# Mutating a minibinder against thiamine-phosphate synthase

The target was thiamine-phosphate synthase from Acetobacteraceae.

Target sequence: MTTALPSRIYPVVDAAHWVGSLGQAGARLIQLRLKDMADDDLRRAVREGIRLARAHDVCLVLNDYWRMAIEEGVDFIHLGQEDLDTADLPAIRAAGLKLGVSTHSDAELDRALSVAPDYVALGPVWPTKLKKMPWGPQGTEKLSVWKRRIGDIPLVAIGGITLARAPQCIAAGADCVSAVSDFIRMPDPQAQVRAWLAATDHVVRV

Starting binder sequence: FLEKFTKKQKRDAIAAGPLGVDIVLQGFPDMPRKDLRATFANSFVSSLIEAGLDSGILPDEFDDDAKALR

The predicted pose of the binder on its target:
């Protein structure tokens, strides 16, 4: 039922070229999160992401666009809670897609587990929104709570995580640690991938 | 290469402790030497991200982290 994720680190990126450059640096799991694109541009970016993922041995996860994942042959998707309201889960399962789901509360975790996800994400772990987001920080203790509830299902930590903070997420029970800015907003994103791999590789998970 | 950093950036990187100077000088056991200068620059930006997250004020270009939570 559950398979371990191929990496302890999980960059989320906003353009296909990141799949290539971060994959070259050793990232093995990357989420492509594309927003505000015309359908033709979106499809071209997804196809380029797939090509780059194959070239660099990256497990590519497509955010939101489950219908396009089926059409273009992306076999791993990530859905938020609102996406679950509209997604055709029988079609997703029939296509053999792996599924990750965002959670922010006990109720959302209950819902995520009811759809048999291939991973569960919990966030924000650190404060990320005091003005625009409805969720407060979860803290690393909540990672341990989630991990006890979900057992062998992989746990992804996200929200406010930097290199300095990633090891403690693993120690608290996360199987994988995700970020956007601490990868793609760095002066040297490839060096950052290597640093995150080095920092997380030795951590003992409790 | 170091001349590209301001005096403040260098002081802040040193003040960040293990993530700043210690990471660059001592490194993780498997960190490639070619990354030493990049680790300085990245550590400074990571510290700014942390400070912005802790204070609840994050520059607009970093808003994507909040959006990825959905």
């Amino acid at each position: 039922m559950t398979t371990a994720l191929p990496s302890r680190i999980y960059p989320v990126v906003d353009a296909a070229h990141w799949v290539g450059s971060l994959g070259q640096a050793g990232a093995r799991l990357i989420q492509l999160r594309l927003k505000d694109m015309a359908d033709d541009d979106l499809r071209r970016a997804v196809r380029e992401g797939i090509r780059l993922a194959r070239a660099h041995d990256v497990c590519l996860v497509l955010n939101d666009y489950w219908r396009m994942a089926i059409e273009e042959g992306v076999d791993f998707i990530h859905l938020g809670q609102e996406d679950l309201d509209t997604a055709d889960l029988p079609a997703i399962r029939a296509a053999g897609l792996k599924l990750g789901v965002s959670t922010h509360s006990d109720a959302e975790l209950d819902r995520a587990l009811s759809v048999a996800p291939d991973y569960v994400a919990l966030g924000p772990v650190w404060p990320t929104k005091l003005k625009k987001m409805p969720w407060g920080p979860q803290g690393t203790e909540k990672l341990s709570v989630w991990k006890r509830r979900i057992g062998d299902i992989p746990l992804v930590a996200i929200g406010g995580i930097t290199l300095a903070r990633a090891p403690q997420c693993i120690a608290a029970g996360a199987d994988c640690v995700s970020a956007v800015s601490d990868f793609i907003r760095m002066p040297d994103p490839q060096a950052q991938v290597r640093a995150w791999l080095a920092a997380t590789d030795h951590v003992v998970r409790v | 290469f170091l001349e590209k950093f301001t005096k403040k950036q260098k002081r802040d990187a040193i003040a960040a402790g293990p993530l700043g100077v210690d990471i660059v000088l001592q490194g993780f056991p498997d960190m490639p030497r070619k990354d030493l200068r990049a680790t300085f620059a990245n550590s400074f930006v990571s510290s700014l991200i942390e400070a912005g997250l802790d204070s609840g004020i994050l520059p607009d270009e970093f808003d994507d982290d909040a959006k990825a939570l959905r």

All structures and effects on binding described here were predicted by computation, and none was measured.

## Round 1: phenylalanine 28 to leucine, isoleucine 49 to asparagine

These mutations gave a large predicted loss, so the starting design remained the parent. The binder's loop residue Phe28 had rested against target Ala198, and Ile49, in its second helix, against target Ser181. Leucine offered less bulk and asparagine replaced hydrocarbon with a polar amide, so either might have loosened the fit. The variant could not be placed reliably on the target, leaving its contacts unknown.

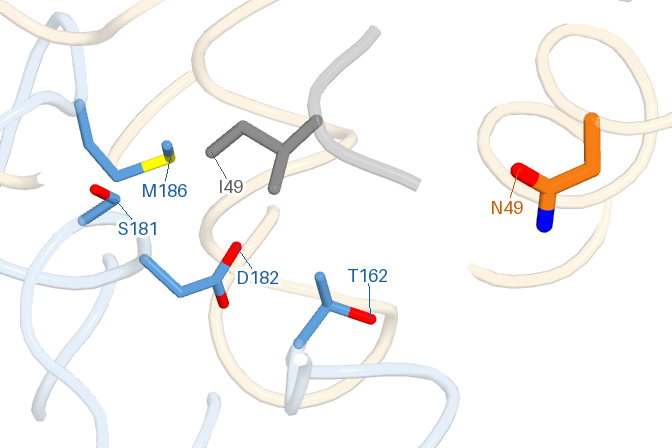
Isoleucine 49 to asparagine, overlaid on the parent's pose, with the old side chain gray, the new one orange, and target Thr162, Ser181, Asp182 and Met186 blue. Only one of the repeated predictions is pictured each time, with dashes for its possible hydrogen bonds; only those that persist from model to model count as bonds in the text.

## Round 2: leucine 53 to phenylalanine, phenylalanine 62 to aspartate

Predicted affinity decreased sharply, and the parent was kept. Binder Leu53, in the second helix, had lain against target Thr128 and Gly160, while the binder's loop residue Phe62 met target Arg185. A rigid ring may have been too bulky at position 53, but no dependable complex emerged, and this round could not separate the two mutations.

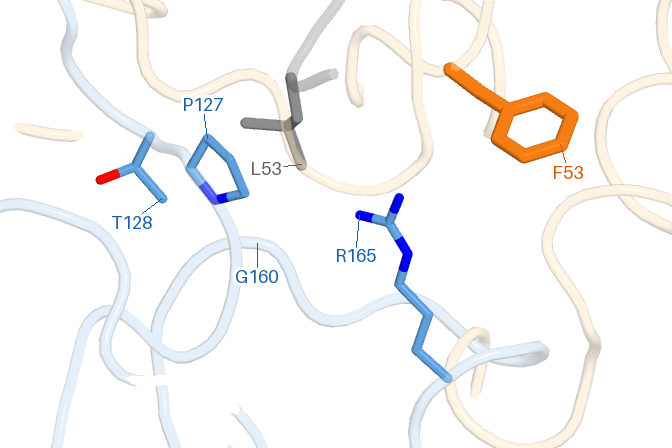
Leucine 53 to phenylalanine, overlaid on the parent's pose beside target Pro127, Thr128, Gly160 and Arg165.

## Round 3: serine 46 to isoleucine, alanine 68 to glutamine

The pair was computed to be strongly unfavorable and was discarded. Binder Ser46, in the second helix, had hydrogen-bonded to target Asp182, which an isoleucine side chain cannot do. Ala68, in the binder's third helix, had grazed target Val12, Arg33, Ile158 and Val180, where glutamine may have lacked room. Both explanations were inferences, since the variant's placement was uncertain.

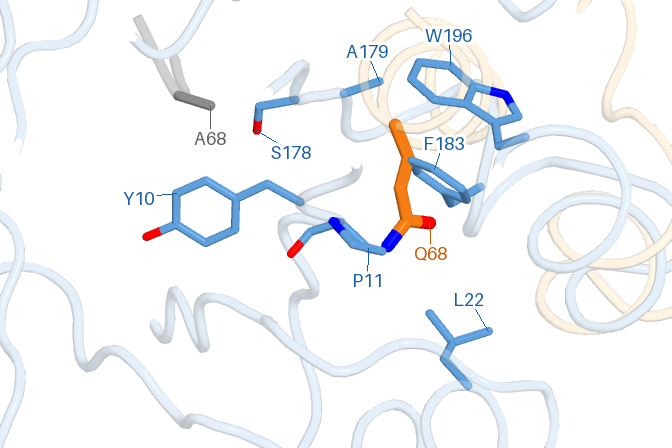
Alanine 68 to glutamine, overlaid on the parent's pose near target Tyr10, Pro11, Ser178 and Ala179.

## Round 4: aspartate 64 to glutamine, alanine 68 to glycine

This combination was predicted to weaken binding, and the parent stood. In the binder's third helix, Asp64 had contacted target Val180 and formed a salt bridge with Arg185, despite lying near the target's negative Asp14. Neutral glutamine would remove attraction and repulsion alike, while glycine may have made the helix less stable. No trustworthy pose was available to distinguish these effects.

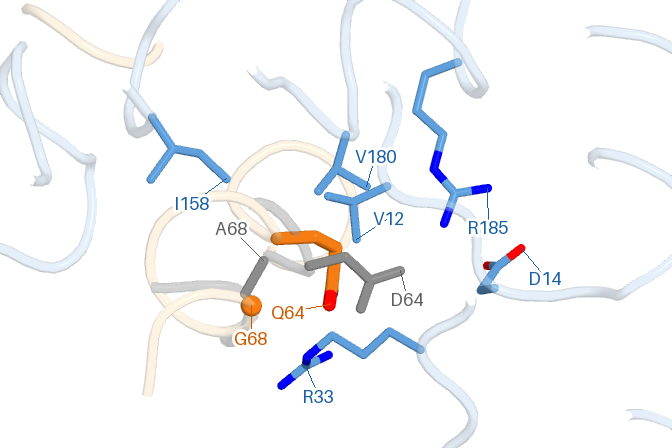
Aspartate 64 to glutamine and alanine 68 to glycine, with target Asp14, Arg33, Val180 and Arg185.

## Round 5: glutamate 50 to lysine, leucine 53 to asparagine

A large predicted loss ruled out this pair. Binder Glu50, in the second helix, had hydrogen-bonded to target Thr162 and lain against Arg165, so lysine probably brought two positive charges together. Asparagine also removed the nonpolar surface that binder Leu53 had presented to target Thr128 and Gly160. The new contacts could not be established.

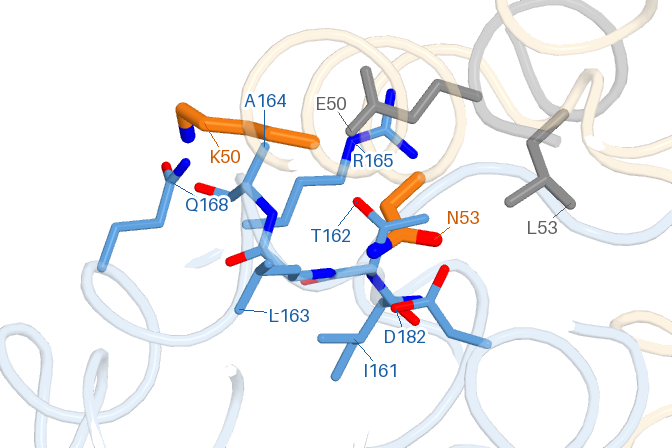
Glutamate 50 to lysine and leucine 53 to asparagine, overlaid on the parent's pose near target Thr162, Arg165 and Asp182.

## Round 6: phenylalanine 28 to tyrosine, glycine 56 to methionine

Predicted affinity decreased greatly, and neither mutation was retained. Tyrosine added a hydroxyl to the binder ring that had met the nonpolar target Ala198. Binder Gly56 had made no lasting contact, but glycine permits backbone angles that other residues resist, so methionine may have distorted its loop. The variant had no reliable pose in which to check this.

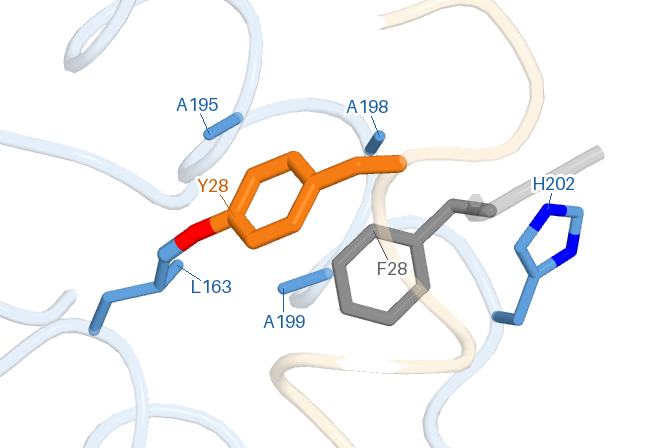
Phenylalanine 28 to tyrosine, with target Leu163, Ala195, Ala198, Ala199 and His202.

## Round 7: lysine 34 to leucine, leucine 53 to phenylalanine

The mutations were computed to be highly unfavorable, leaving the parent in place. Lys34, in the binder's second helix, had no persistent target partner, whereas Leu53 had fitted against target Thr128 and Gly160. As in round 2, no credible complex emerged. The repetition cast suspicion on phenylalanine at position 53, although it was never tested alone.

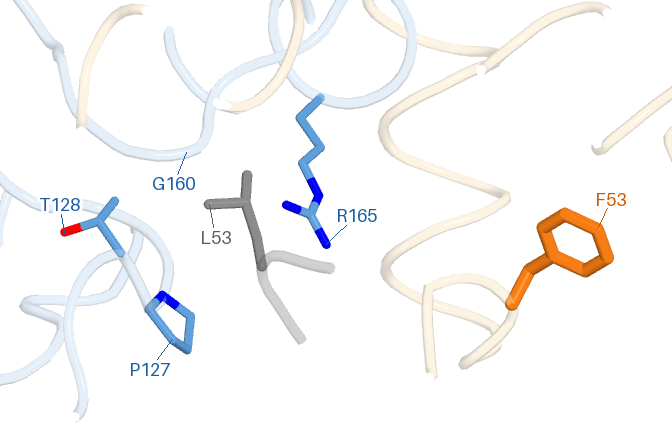
Leucine 53 to phenylalanine, superimposed on the parent's pose near target Pro127, Thr128, Gly160 and Arg165.

## Round 8: aspartate 22 to tyrosine, proline 32 to serine

This pair was predicted to weaken binding severely and was dropped. Neither Asp22, in the binder's first helix, nor its loop residue Pro32 had consistently touched the target, and the variant's position was unresolved. Contacts therefore did not explain the loss, though removing proline may have loosened the loop.

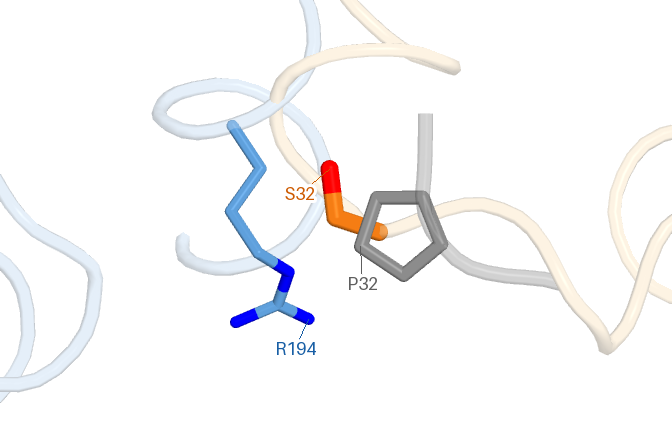
Proline 32 to serine, overlaid on the parent's pose near target Arg194.

## Round 9: phenylalanine 28 to asparagine, phenylalanine 62 to aspartate

A large predicted gain made this variant the new parent. The binder's two loop rings had leaned on target Ala198 and Arg185, respectively, yet Asn28 only brushed Ala198 and Asp62 held no stable contact.

Elsewhere, binder Ile23 now met target Ala164, binder Ser46 reached target Met186, and binder Glu50 formed a salt bridge with target Arg165. In exchange, Glu50 gave up its hydrogen bond and packing with target Thr162, and binder Ile49 left target Ser181. Smaller, polar loop residues may have let the helices settle more favorably. Neither mutation could be credited alone, and Asp62 had also been part of the loss in round 2.

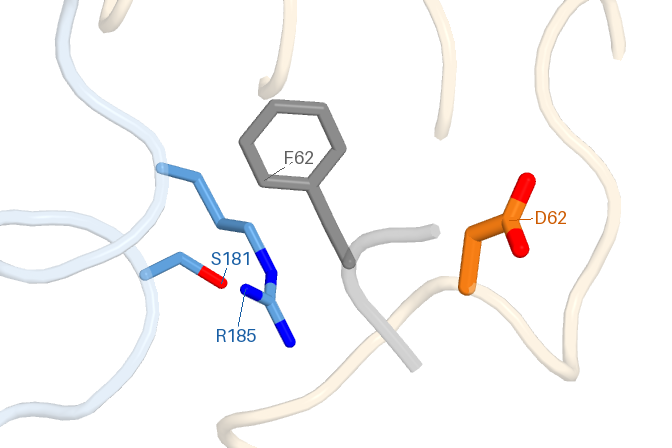
Phenylalanine 62 to aspartate, with target Ser181 and Arg185.

## Round 10: serine 46 to glutamine, aspartate 54 to histidine

Against the new parent, predicted affinity decreased steeply, and the pair was rejected. Binder Ser46 had hydrogen-bonded to target Asp182 and touched Met186, while Asp54, also in the second helix, lay against target Lys129. The new contacts were indeterminate. Polar glutamine and the nonpolar isoleucine of round 3 both exceeded serine in size, suggesting limited room, though histidine's removal of a negative charge near Lys129 may also have mattered.

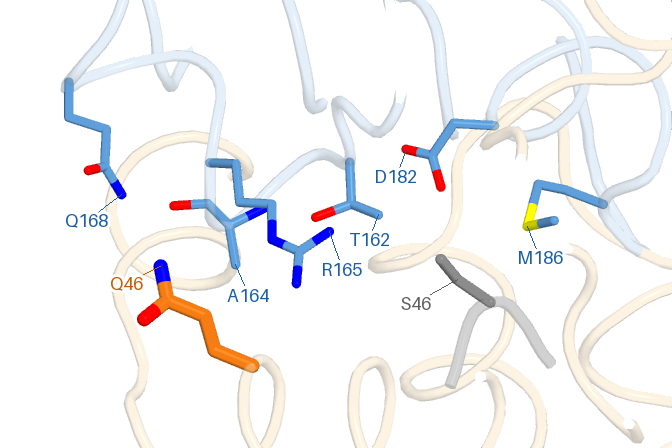
Serine 46 to glutamine, overlaid on the parent's pose near target Thr162, Arg165, Asp182 and Met186.

## Round 11: arginine 37 to glutamate, aspartate 54 to asparagine

The result was a large predicted loss, and the parent was unchanged. Arg37, in the binder's second helix, had no regular target contact, but reversing its charge might have disturbed the binder's own electrostatics. Asparagine preserved the shape of binder Asp54 while removing its charge beside target Lys129. Without a dependable pose, the cause remained open.

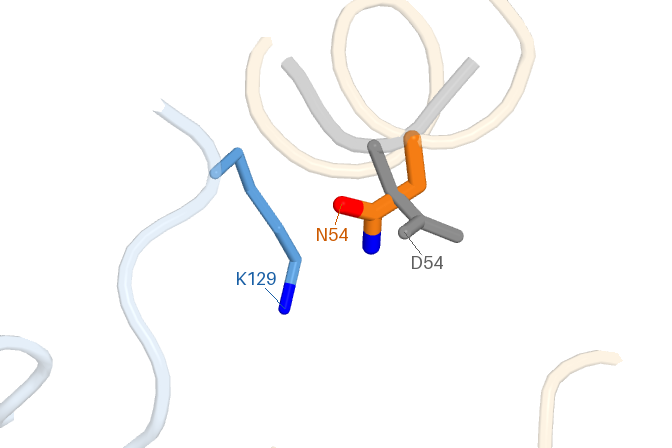
Aspartate 54 to asparagine, overlaid on the parent's pose beside target Lys129.

## Round 12: lysine 7 to aspartate, alanine 41 to methionine

These mutations were predicted to strengthen binding, and both were carried forward. Position 7, in the binder's first helix, made no sustained target contact before or after. Met41, in its second helix, only skimmed target Pro187, as alanine had. The contacts did not account for the gain, which might have reflected altered charge balance or packing within the binder.

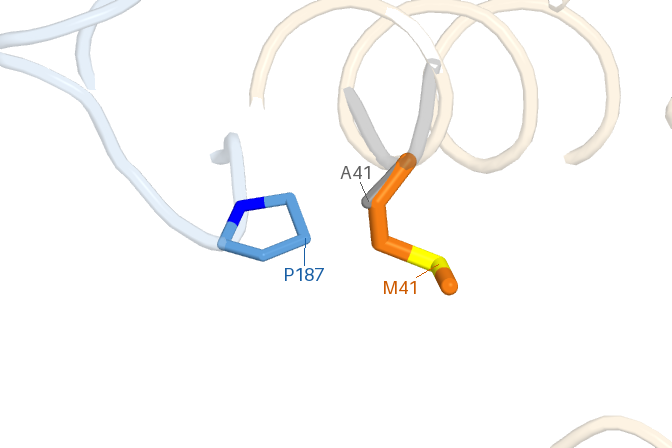
Alanine 41 to methionine, with target Pro187.

## Round 13: valine 45 to isoleucine, aspartate 54 to glutamate

Predicted affinity was essentially unchanged, so the parent was kept. In the binder's second helix, Ile45 sat against target Pro187 just as valine had. Binder Asp54 formed a salt bridge with target Lys129 in this parent, whereas the longer Glu54 kept the contact without the bridge. Both sites appeared to accommodate an extra carbon with no net benefit.

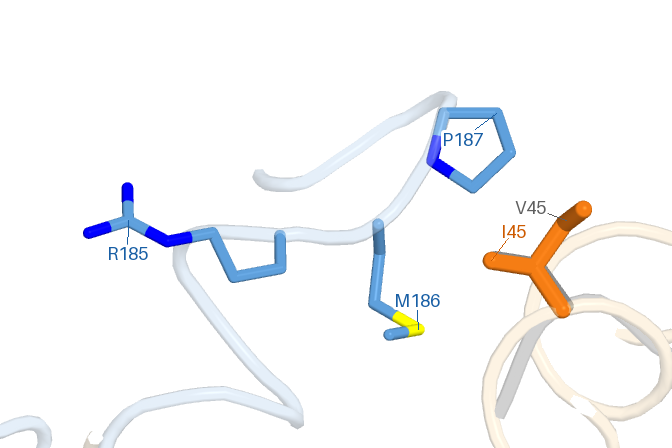
Valine 45 to isoleucine, with target Arg185, Met186 and Pro187.

## Round 14: glycine 27 to tyrosine, aspartate 65 to tryptophan

The pair was computed to be unfavorable and was not adopted. In the binder's first helix, Gly27 had scarcely reached target Ala198 and His202, while Tyr27 lay against target Pro167, Ala199 and Val203. In the third helix, however, Asp65 had hydrogen-bonded to the backbone of target Val180 and Ser181, and Trp65 found no lasting partner.

Binder Ile49 gained contact with target Arg185, but binder Ile23, Met31 and Leu53 parted from target Ala199, Arg194 and Lys129, respectively. A carboxylate suits backbone amide groups, and the new aromatic packing probably could not compensate for its removal.

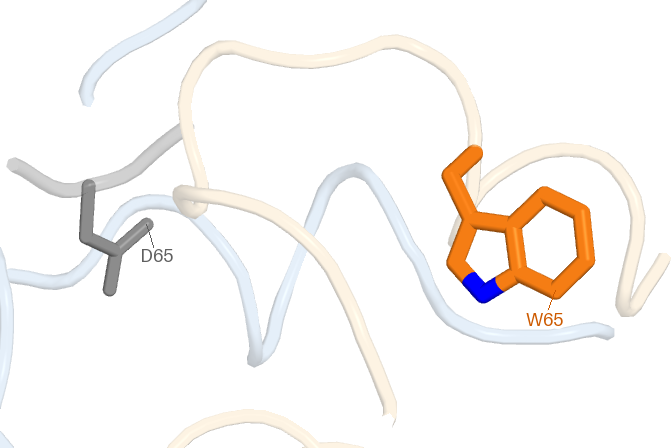
Aspartate 65 to tryptophan, with the parent overlaid on the variant's pose and no target residue near enough to draw.

## Round 15: asparagine 28 to aspartate, aspartate 60 to alanine

The computed effect was roughly neutral, and the parent remained. Binder Asp28 brushed target Ala198 as asparagine had. In another binder loop, Asp60 had rested on target Leu130, whereas Ala60 only grazed Lys129 and Leu130. Binder Met31 also lost contact with target Arg194, suggesting that these loop contacts contributed little.

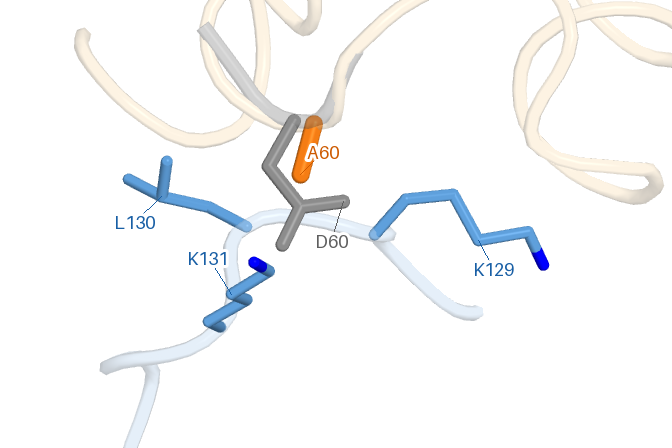
Aspartate 60 to alanine, with target Lys129, Leu130 and Lys131.

## Round 16: aspartate 60 to asparagine, leucine 69 to phenylalanine

There was no clear predicted gain or loss, and neither mutation was kept. Binder Asn60 no longer held target Leu130. In the third helix, Phe69 retained leucine's backbone hydrogen bond to target His104 and its contact with Ile158, but not those with Gly123 and Pro124. Target Lys129 lost its salt bridge to binder Asp54 and its backbone hydrogen bond to binder Asp63, while binder Leu53 shifted from it to target Thr128. The interactions preserved at position 69 may have been the more important ones.

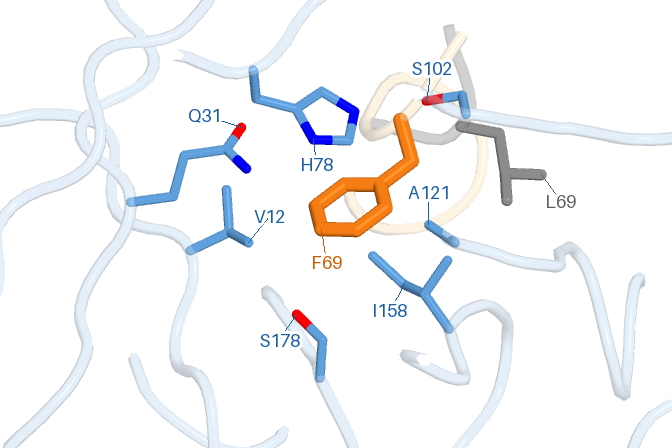
Leucine 69 to phenylalanine, with target Val12, His78, Ser102 and Ile158.

## Round 17: isoleucine 49 to leucine, aspartate 54 to asparagine

Predicted binding stayed about level, and the parent was retained. Binder Leu49 lightly touched target Arg185 and Met186, as isoleucine had, and also Ser181. Binder Asn54 stayed against target Lys129 without the salt bridge, while binder Leu53 and Asp63 lost their contacts with that lysine. The bridge thus seemed dispensable. This pointed toward arginine 37 to glutamate as the trouble in round 11, although the parents differed.

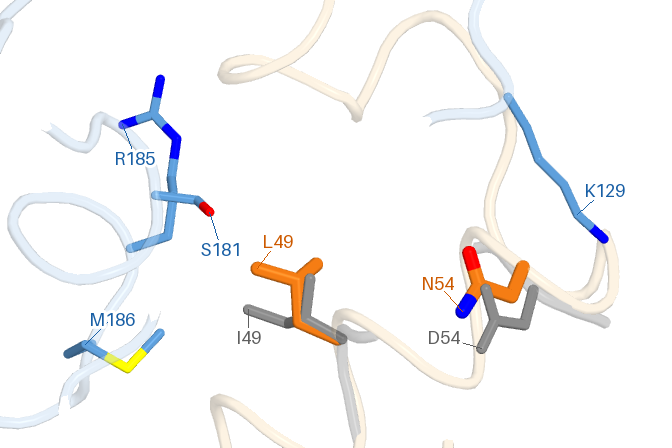
Isoleucine 49 to leucine and aspartate 54 to asparagine, with target Lys129, Ser181, Arg185 and Met186.

## The resulting design

The best design came from round 12, with a large predicted gain over the start. It carried lysine 7 to aspartate, phenylalanine 28 to asparagine, alanine 41 to methionine and phenylalanine 62 to aspartate.

Final binder sequence: FLEKFTDKQKRDAIAAGPLGVDIVLQGNPDMPRKDLRATFMNSFVSSLIEAGLDSGILPDEDDDDAKALR

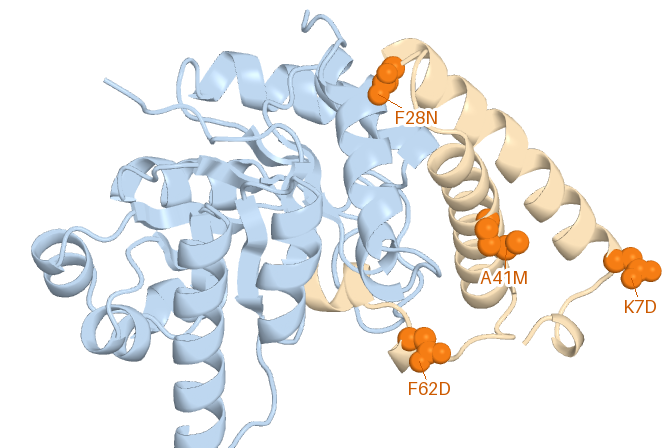
The final complex, with the target pale blue, the binder pale orange and the side chains that differ from the start as orange spheres.

## What the target wants from a binder

The final interface was modelled with confidence, and unmutated residues carried it. The predictions favored nonpolar side chains at binder Ile23 and Val24, against target Ala164, Ala195 and Ala199, and valine or isoleucine at position 45, against target Pro187. They favored acids at binder Asp35, Glu50 and Asp64, paired with target Arg194, Arg165 and Arg185, respectively.

Compact polar groups supplied hydrogen bonds: binder Asn42 to target Asp188 and Gln192, binder Ser46 to target Asp182, and binder Asp65 to the target backbone at Val180 and Ser181. The backbone of binder Lys67 and Leu69 engaged target Arg33 and His104, with leucine or phenylalanine tolerated at position 69.

The predictions also favored small polar residues together at binder positions 28 and 62, and Asp7 together with Met41, while allowing modest changes at 49, 54 and 60. They argued against enlarging Ser46, replacing Leu53 with phenylalanine or asparagine, replacing Ala68 with glutamine or glycine, reversing the charge at 37 or 50, and removing the acids at 64 or 65. Because every mutation came with a partner, each preference for a single position remained an inference.